Designing a minibinder against a YbaK/EbsC family protein

A phenylalanine on a surface loop is the landmark of this site on a YbaK/EbsC family protein from Anaerococcus. The binder facing it has 77 residues and three helices. All structures and binding outcomes here are computed predictions, not experimental measurements.

Target sequence: MGKIKTNAMRILENNNIDYDEIEYDLGGEFKSAVDAGKKSHVNLDIMYKTIATISKDNDIIIYLLRSYDTIDMKKAAKVAKVKSISILPTKNLKSKVGYQRGETTPLAMKKDYPVIIDDSAKELDKMIVSGGKCGVSLKLKPEDLAKVVNAKFENIRQ

Starting binder: NEDEDEDEEDEYFDKLRSKLLSMLAKLLKKYEKTKDESEEGQKIKRQLKNLAGIFLQMGLGDDPETKAIVKKVIKMN

This is the structural model for those sequences.
Amino acid sequence: MGKIKTNAMRILENNNIDYDEIEYDLGGEFKSAVDAGKKSHVNLDIMYKTIATISKDNDIIIYLLRSYDTIDMKKAAKVAKVKSISILPTKNLKSKVGYQRGETTPLAMKKDYPVIIDDSAKELDKMIVSGGKCGVSLKLKPEDLAKVVNAKFENIRQ
Amino acid sequence: NEDEDEDEEDEYFDKLRSKLLSMLAKLLKKYEKTKDESEEGQKIKRQLKNLAGIFLQMGLGDDPETKAIVKKVIKMN
């Protein structure tokens, strides 16, 4: 009947936030991408990755930046007001954050961890983040995302 | 000797990444031999952008080799 909604989508809808769903066909050895049928609406410059980190004191901090950018670990630690951070190991991601590799999003995390969005997103009309399920992404206004997850914008990129 | 069962998921993901990287590299070579304005060149460019999008959506874009390929695709605008 209707399509299945992720918890990330439910959070946005409950907050009356407009978003577009983008589905990627991961089946058939990427046949949708190879077929190159109708026009692709892929915009690589607005795709953002979600990186879970852990501080020396075991605080988890979530960072978003362009998927092709590199996080600056010193800047990221400074803006989070911790001495140092490291990438949360993949084996701990599900248990600590509630998402697997390829699904990580700041929406509907297991706990309300601090979220910092790279300031590259501030001037964008829309950004794309994971929808909480592999192959599903959400396109929405950066300020709407920041409000929902109580994030601040800071420069965290190399 | 350690947590080898969780390493099976990482190995699967690494195989998927390798397959996507191989497809991207093959298409990049083909594109470099094709005129950008041609119908074939434009089709390959769309294929490259689609695959790069899947690649990034899956969180596979964090190592230097991967970023170099994706940046080449981005420059094709």

Each candidate is made from the template, the best design so far, and compared with it. Replacements are always in the binder.

Problem. Binder Lys19, in helix 1, lies against the target's Phe30. What does Lys19Gln do?

Solution. The modelled interaction gets weaker, so the template stays. Gln19 only grazes the ring, and binder Asp62 loses its salt bridge to target Lys49. Lysine's longer hydrocarbon stem probably covers the ring better.

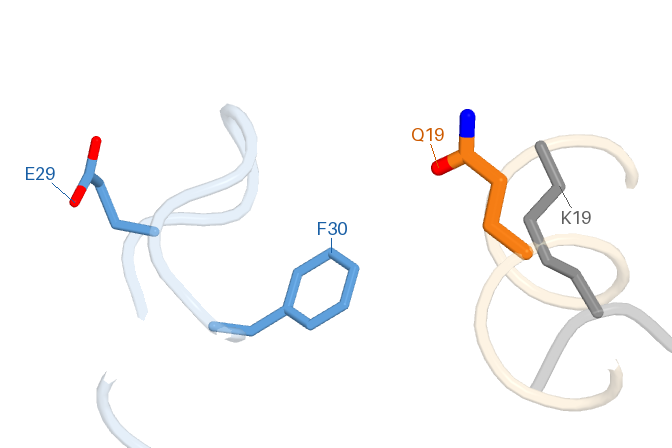
Lys19Gln beside target Glu29 and Phe30, with the old side chain gray, the new one orange and target residues blue. Each close-up shows one of several predicted models, with close polar atoms joined by dashes; the text goes by what most predictions agree on, which may be fewer bonds.

Problem. How does Lys19Glu fare in place of the same Phe30 contact?

Solution. It is disfavored by the calculation, which finds no reliable binding arrangement. Both replacements shorten the side chain and remove a positive charge that may suit the nearby target Glu29. Lysine is retained.

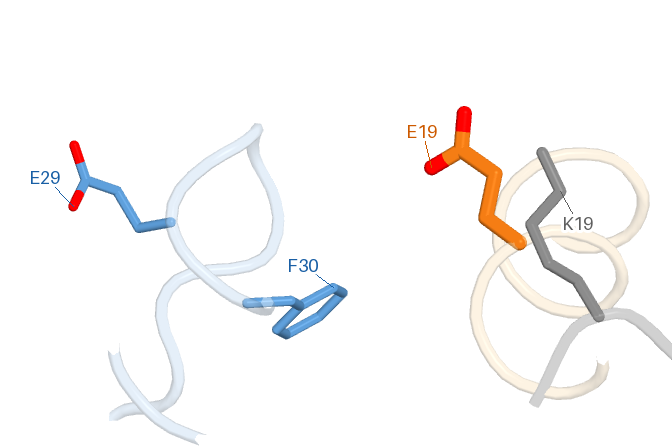
Lys19Glu with target Glu29 and Phe30.

Problem. Binder Ile74, in helix 3, touches target Leu44 and Tyr68. What follows from Ile74Tyr?

Solution. The change is computed to be unfavorable and is dropped. Tyrosine keeps both neighbors and adds hydrogen bonds to target Asp45 and Tyr68, so its own contacts do not explain the result. Elsewhere, binder Gln57 loses a hydrogen bond to the backbone of target Gly135.

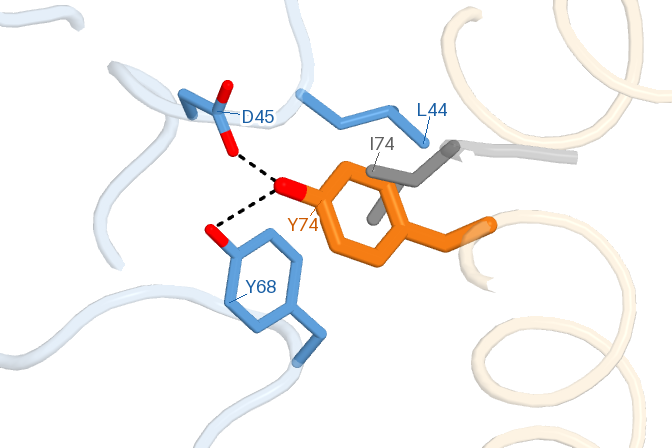
Ile74Tyr with target Leu44, Asp45 and Tyr68.

Problem. Binder Gln47, in helix 2, rests on target Val34 and hydrogen-bonds to its backbone. What is the effect of Gln47Ile?

Solution. The modelled interaction weakens, and glutamine stays. Isoleucine touches target Val34 and Lys38 but has no side-chain group for hydrogen bonding. The binder shifts, and its Leu16 and Leu20 leave target Phe30, suggesting that a polar residue at 47 helps position it.

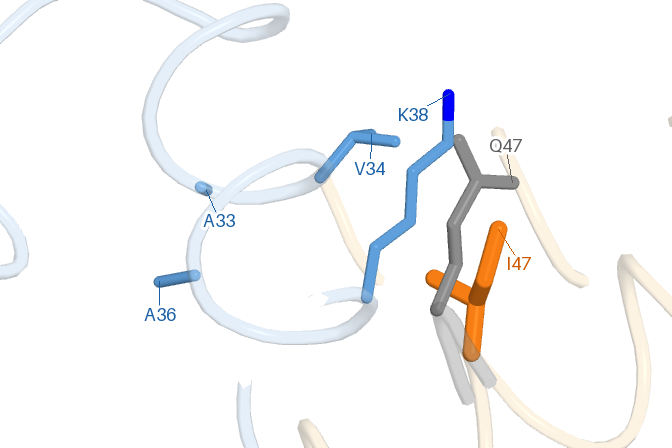
Gln47Ile with target Ala33, Val34, Ala36 and Lys38.

Problem. Binder Leu56, in helix 2, contacts target Met47 and Ser67. How does Leu56Phe compare?

Solution. The modelled interaction gets stronger, and this candidate becomes the template. Phenylalanine keeps both contacts and also reaches target Leu44 and Tyr68. Its broad ring probably fills this largely hydrophobic patch more completely.

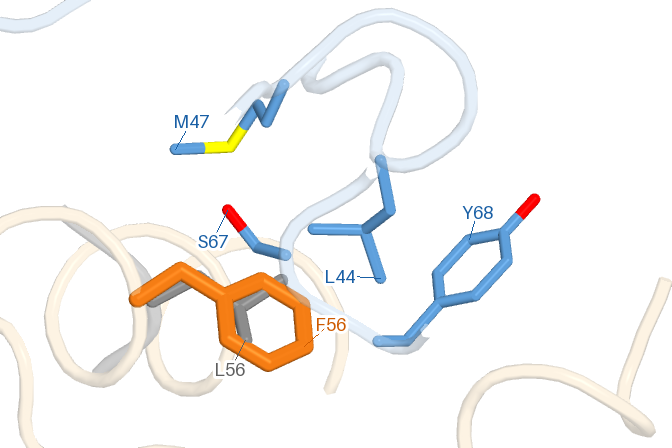
Leu56Phe with target Leu44, Met47, Ser67 and Tyr68.

Problem. Binder Ile54, in helix 2, sits against target Tyr24 and Phe30. What happens with Ile54Pro?

Solution. The calculation strongly disfavors it, and it is discarded. Proline keeps Tyr24 but loses Phe30. Lacking a backbone amide hydrogen, it may also distort the helix that carries much of the interface.

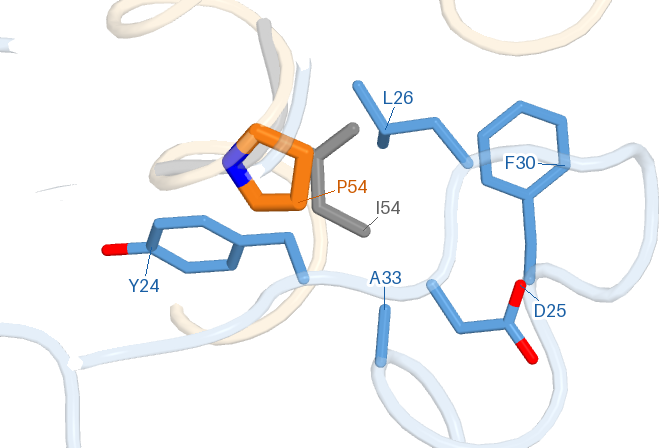
Ile54Pro with target Tyr24, Leu26, Phe30 and Ala33.

Problem. Binder Leu20, in helix 1, also meets target Phe30. What comes of Leu20Tyr?

Solution. The modelled interaction gets much weaker, so leucine remains. Tyrosine merely brushes target Leu26, and binder Leu16 and Lys19 lose Phe30 as well. The larger side chain probably disrupts the close fit around that ring.

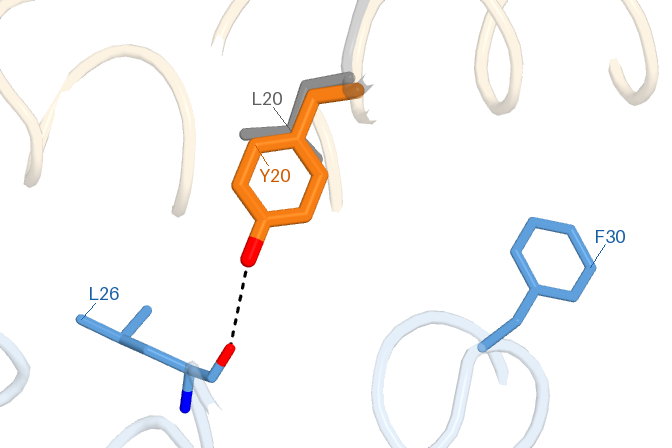
Leu20Tyr with target Leu26 and Phe30.

Problem. Binder Ile74 still touches target Leu44 and Tyr68. What does Ile74Val do?

Solution. The computed interaction is essentially unchanged, and the template keeps isoleucine. Valine reaches both residues, so the extra carbon appears dispensable.

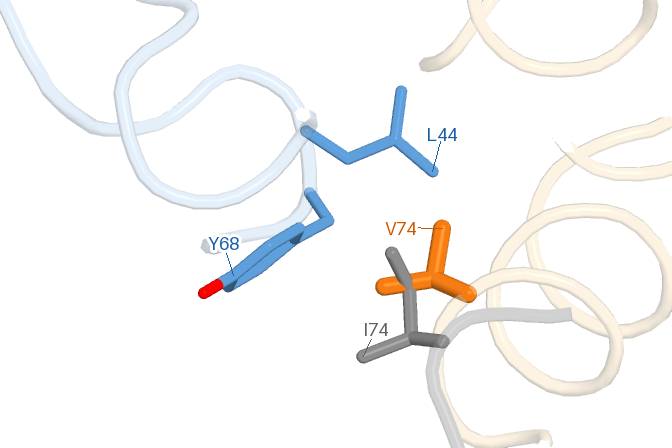
Ile74Val with target Leu44 and Tyr68.

Problem. Binder Val70, in helix 3, just skims target Tyr68. How does Val70Phe fare?

Solution. It is computed to be unfavorable and is set aside. The new ring finds no lasting partner on the target, while binder Lys19 and Leu51 lose Phe30. The added bulk may disturb how the binder's helices sit together.

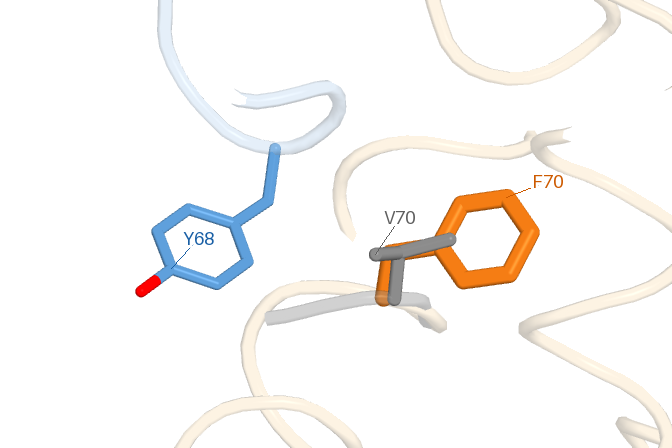
Val70Phe with target Tyr68.

Problem. Binder Asp10, in helix 1, forms a salt bridge with target Arg101. Binder Asn50, in helix 2, hydrogen-bonds to target Ser40 and the backbone of Ala33. What follows from Asp10Trp + Asn50Gln?

Solution. The pair is heavily disfavored by the calculation and is rejected. No dependable pose emerges. Removing the charge or lengthening the hydrogen-bonding side chain could be responsible, but the effects cannot be separated.

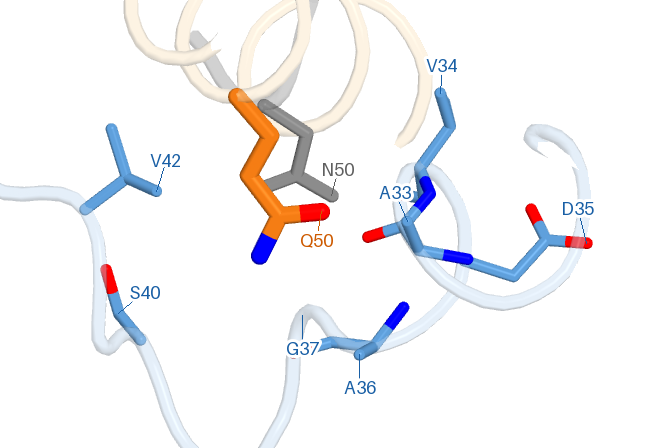
Asn50Gln with target Ala33, Val34 and Ser40.

Problem. Binder Asp62, in a loop, forms a salt bridge with target Lys49, and binder Lys67, in helix 3, hydrogen-bonds to target Thr70. What about Asp62Val + Lys67Asp?

Solution. The modelled interaction becomes far weaker, and the template stands. The binder's placement is again uncertain. Valine cannot form the salt bridge, and aspartate may be too short to reach Thr70, though neither is tested alone.

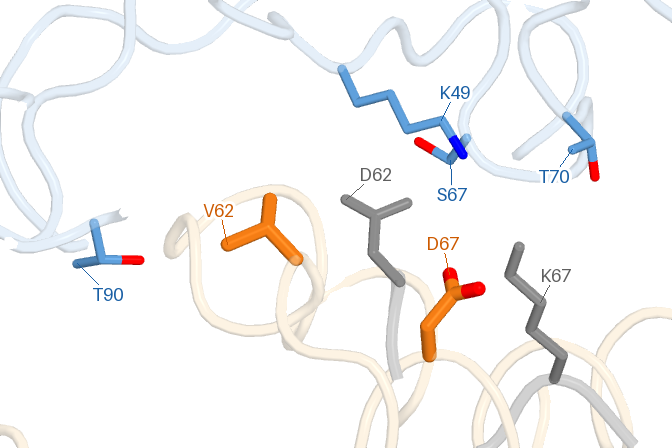
Asp62Val + Lys67Asp with target Lys49, Ser67 and Thr70.

Problem. Binder Arg46, in helix 2, lies along target Gly37 and Lys38 and hydrogen-bonds to the backbone of Ala36 and Gly37. What does Arg46Glu do?

Solution. The calculation disfavors it, so arginine is kept. Glutamate gives up those contacts and bonds to the backbone of target Ser40. Arginine can donate hydrogen bonds to backbone carbonyls, which likely suits this end of a target helix better than a negative charge does.

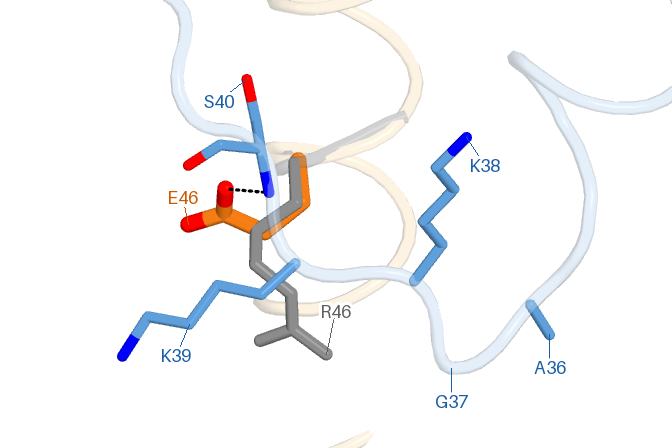
Arg46Glu with target Ala36, Gly37, Lys38 and Ser40.

Problem. In helix 3, binder Lys71 has no consistent target contact, while Ile74 touches target Leu44 and Tyr68. How does Lys71Arg + Ile74Val compare?

Solution. The pair is computed to be favorable, and both replacements enter the template. Arg71 rests on target Tyr68 and hydrogen-bonds to the backbone of Ser67 and Tyr68, despite the like charge of target Lys49 nearby. Val74 keeps its neighbors. Since Ile74Val alone made no clear difference, the gain probably comes from arginine, whose flat guanidinium group can both cover a ring and bond to carbonyls.

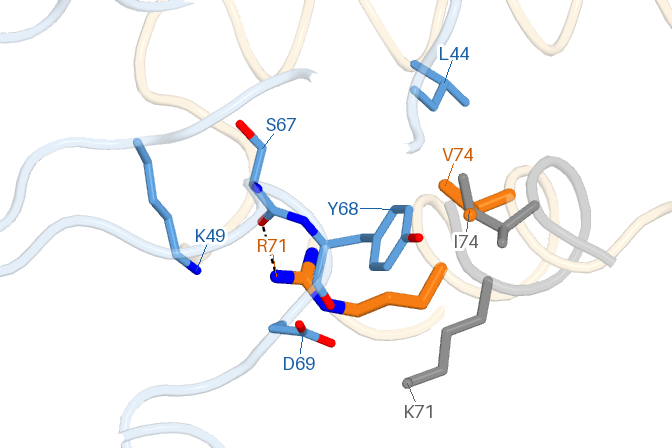
Lys71Arg + Ile74Val with target Leu44, Lys49, Ser67 and Tyr68.

Problem. Binder Gln57, in helix 2, touches target Tyr24 and Gly135 and hydrogen-bonds to Ser137, while binder Arg71 holds target Ser67 and Tyr68. What comes of Gln57Ala + Arg71Lys?

Solution. The modelled interaction gets weaker, and neither replacement is kept. Alanine retains only Tyr24, and lysine makes no stable contact. Hydrogen bonds vanish at both positions, so either could account for the decline.

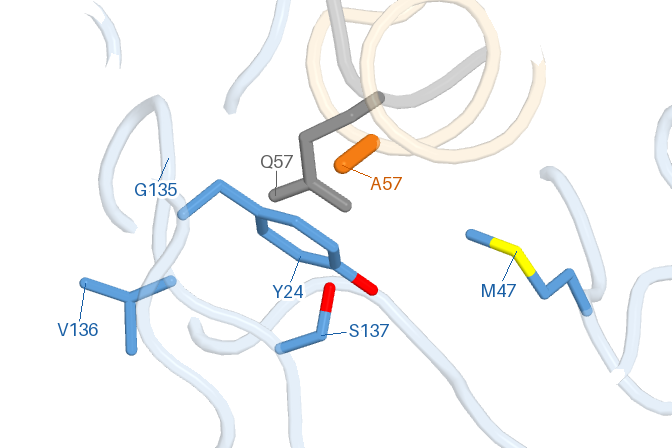
Gln57Ala with target Tyr24, Gly135 and Ser137.

Problem. Binder Glu9, in helix 1, lightly touches target Thr90 and Arg101, and Gln57 has the contacts just described. What happens with Glu9Gln + Gln57Ala?

Solution. This pair is disfavored by the calculation and is dropped. Gln9 gains a hydrogen bond to target Gln100, but Ala57 again loses Gly135 and Ser137. The replacement shared by the two candidates suggests that Gln57 matters, without proving it.

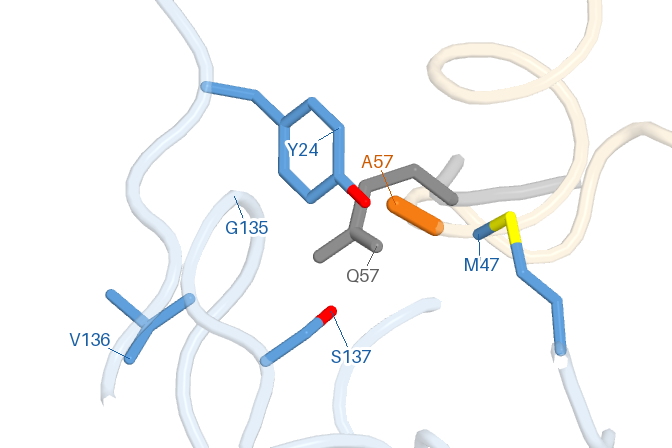
Gln57Ala with target Tyr24, Gly135, Val136 and Ser137.

Problem. Binder Asp7, in helix 1, has no regular target partner, and binder Lys67 hydrogen-bonds to target Thr70. What is the effect of Asp7Pro + Lys67Gln?

Solution. The combination is computed to be unfavorable, leaving the template as it is. Pro7 makes no lasting contact, and Gln67 scarcely reaches Thr70. The lost hydrogen bond, a proline-induced disturbance of helix 1, or both may be the cause.

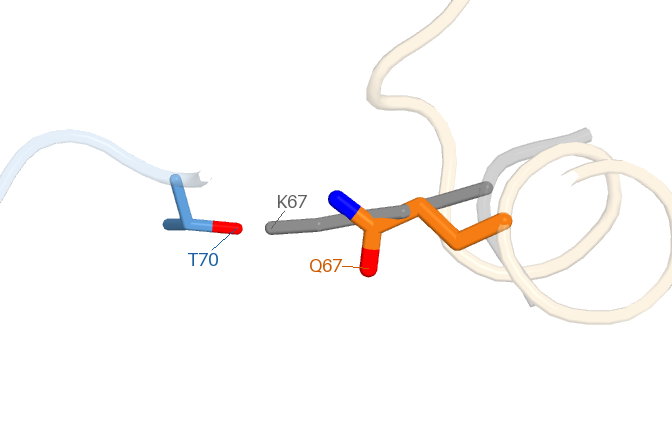
Lys67Gln with target Thr70.

The best design overall carries Leu56Phe + Lys71Arg + Ile74Val. Its modelled interaction is much stronger than the starting binder's, and its interface is predicted with confidence.

Final binder: NEDEDEDEEDEYFDKLRSKLLSMLAKLLKKYEKTKDESEEGQKIKRQLKNLAGIFFQMGLGDDPETKAIVRKVVKMN

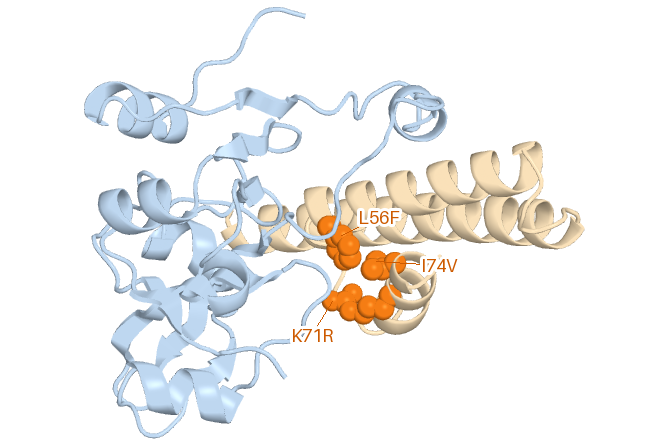
The final complex, with the target pale blue, the binder pale orange and the side chains that differ from the start as orange spheres.

The predictions favor a close hydrophobic fit around target Phe30, supplied by binder Leu16, Leu20, Met23, Ile54 and the stem of Lys19. On the target's Leu44 and Tyr68 patch, they favor phenylalanine at binder position 56, arginine at 71 to reach the target backbone, and a compact valine or isoleucine at 74.

Around these patches, the calculations prefer polar partners: binder Arg46 near target Lys38, and Gln47 at target Val34 and Asp35. Evidence from paired replacements also supports, less firmly, keeping binder Asn50 near target Val34, Gln57 at Ser137, Asp62 at Lys49 and Lys67 at Thr70.

In the binder, the predictions argue against aromatic bulk at 20, 70 and 74, proline at 54, isoleucine at 47, glutamine or glutamate at 19, and glutamate at 46. Added size is favored where it extends existing packing, as at 56, but extra contacts alone do not ensure a stronger predicted interaction.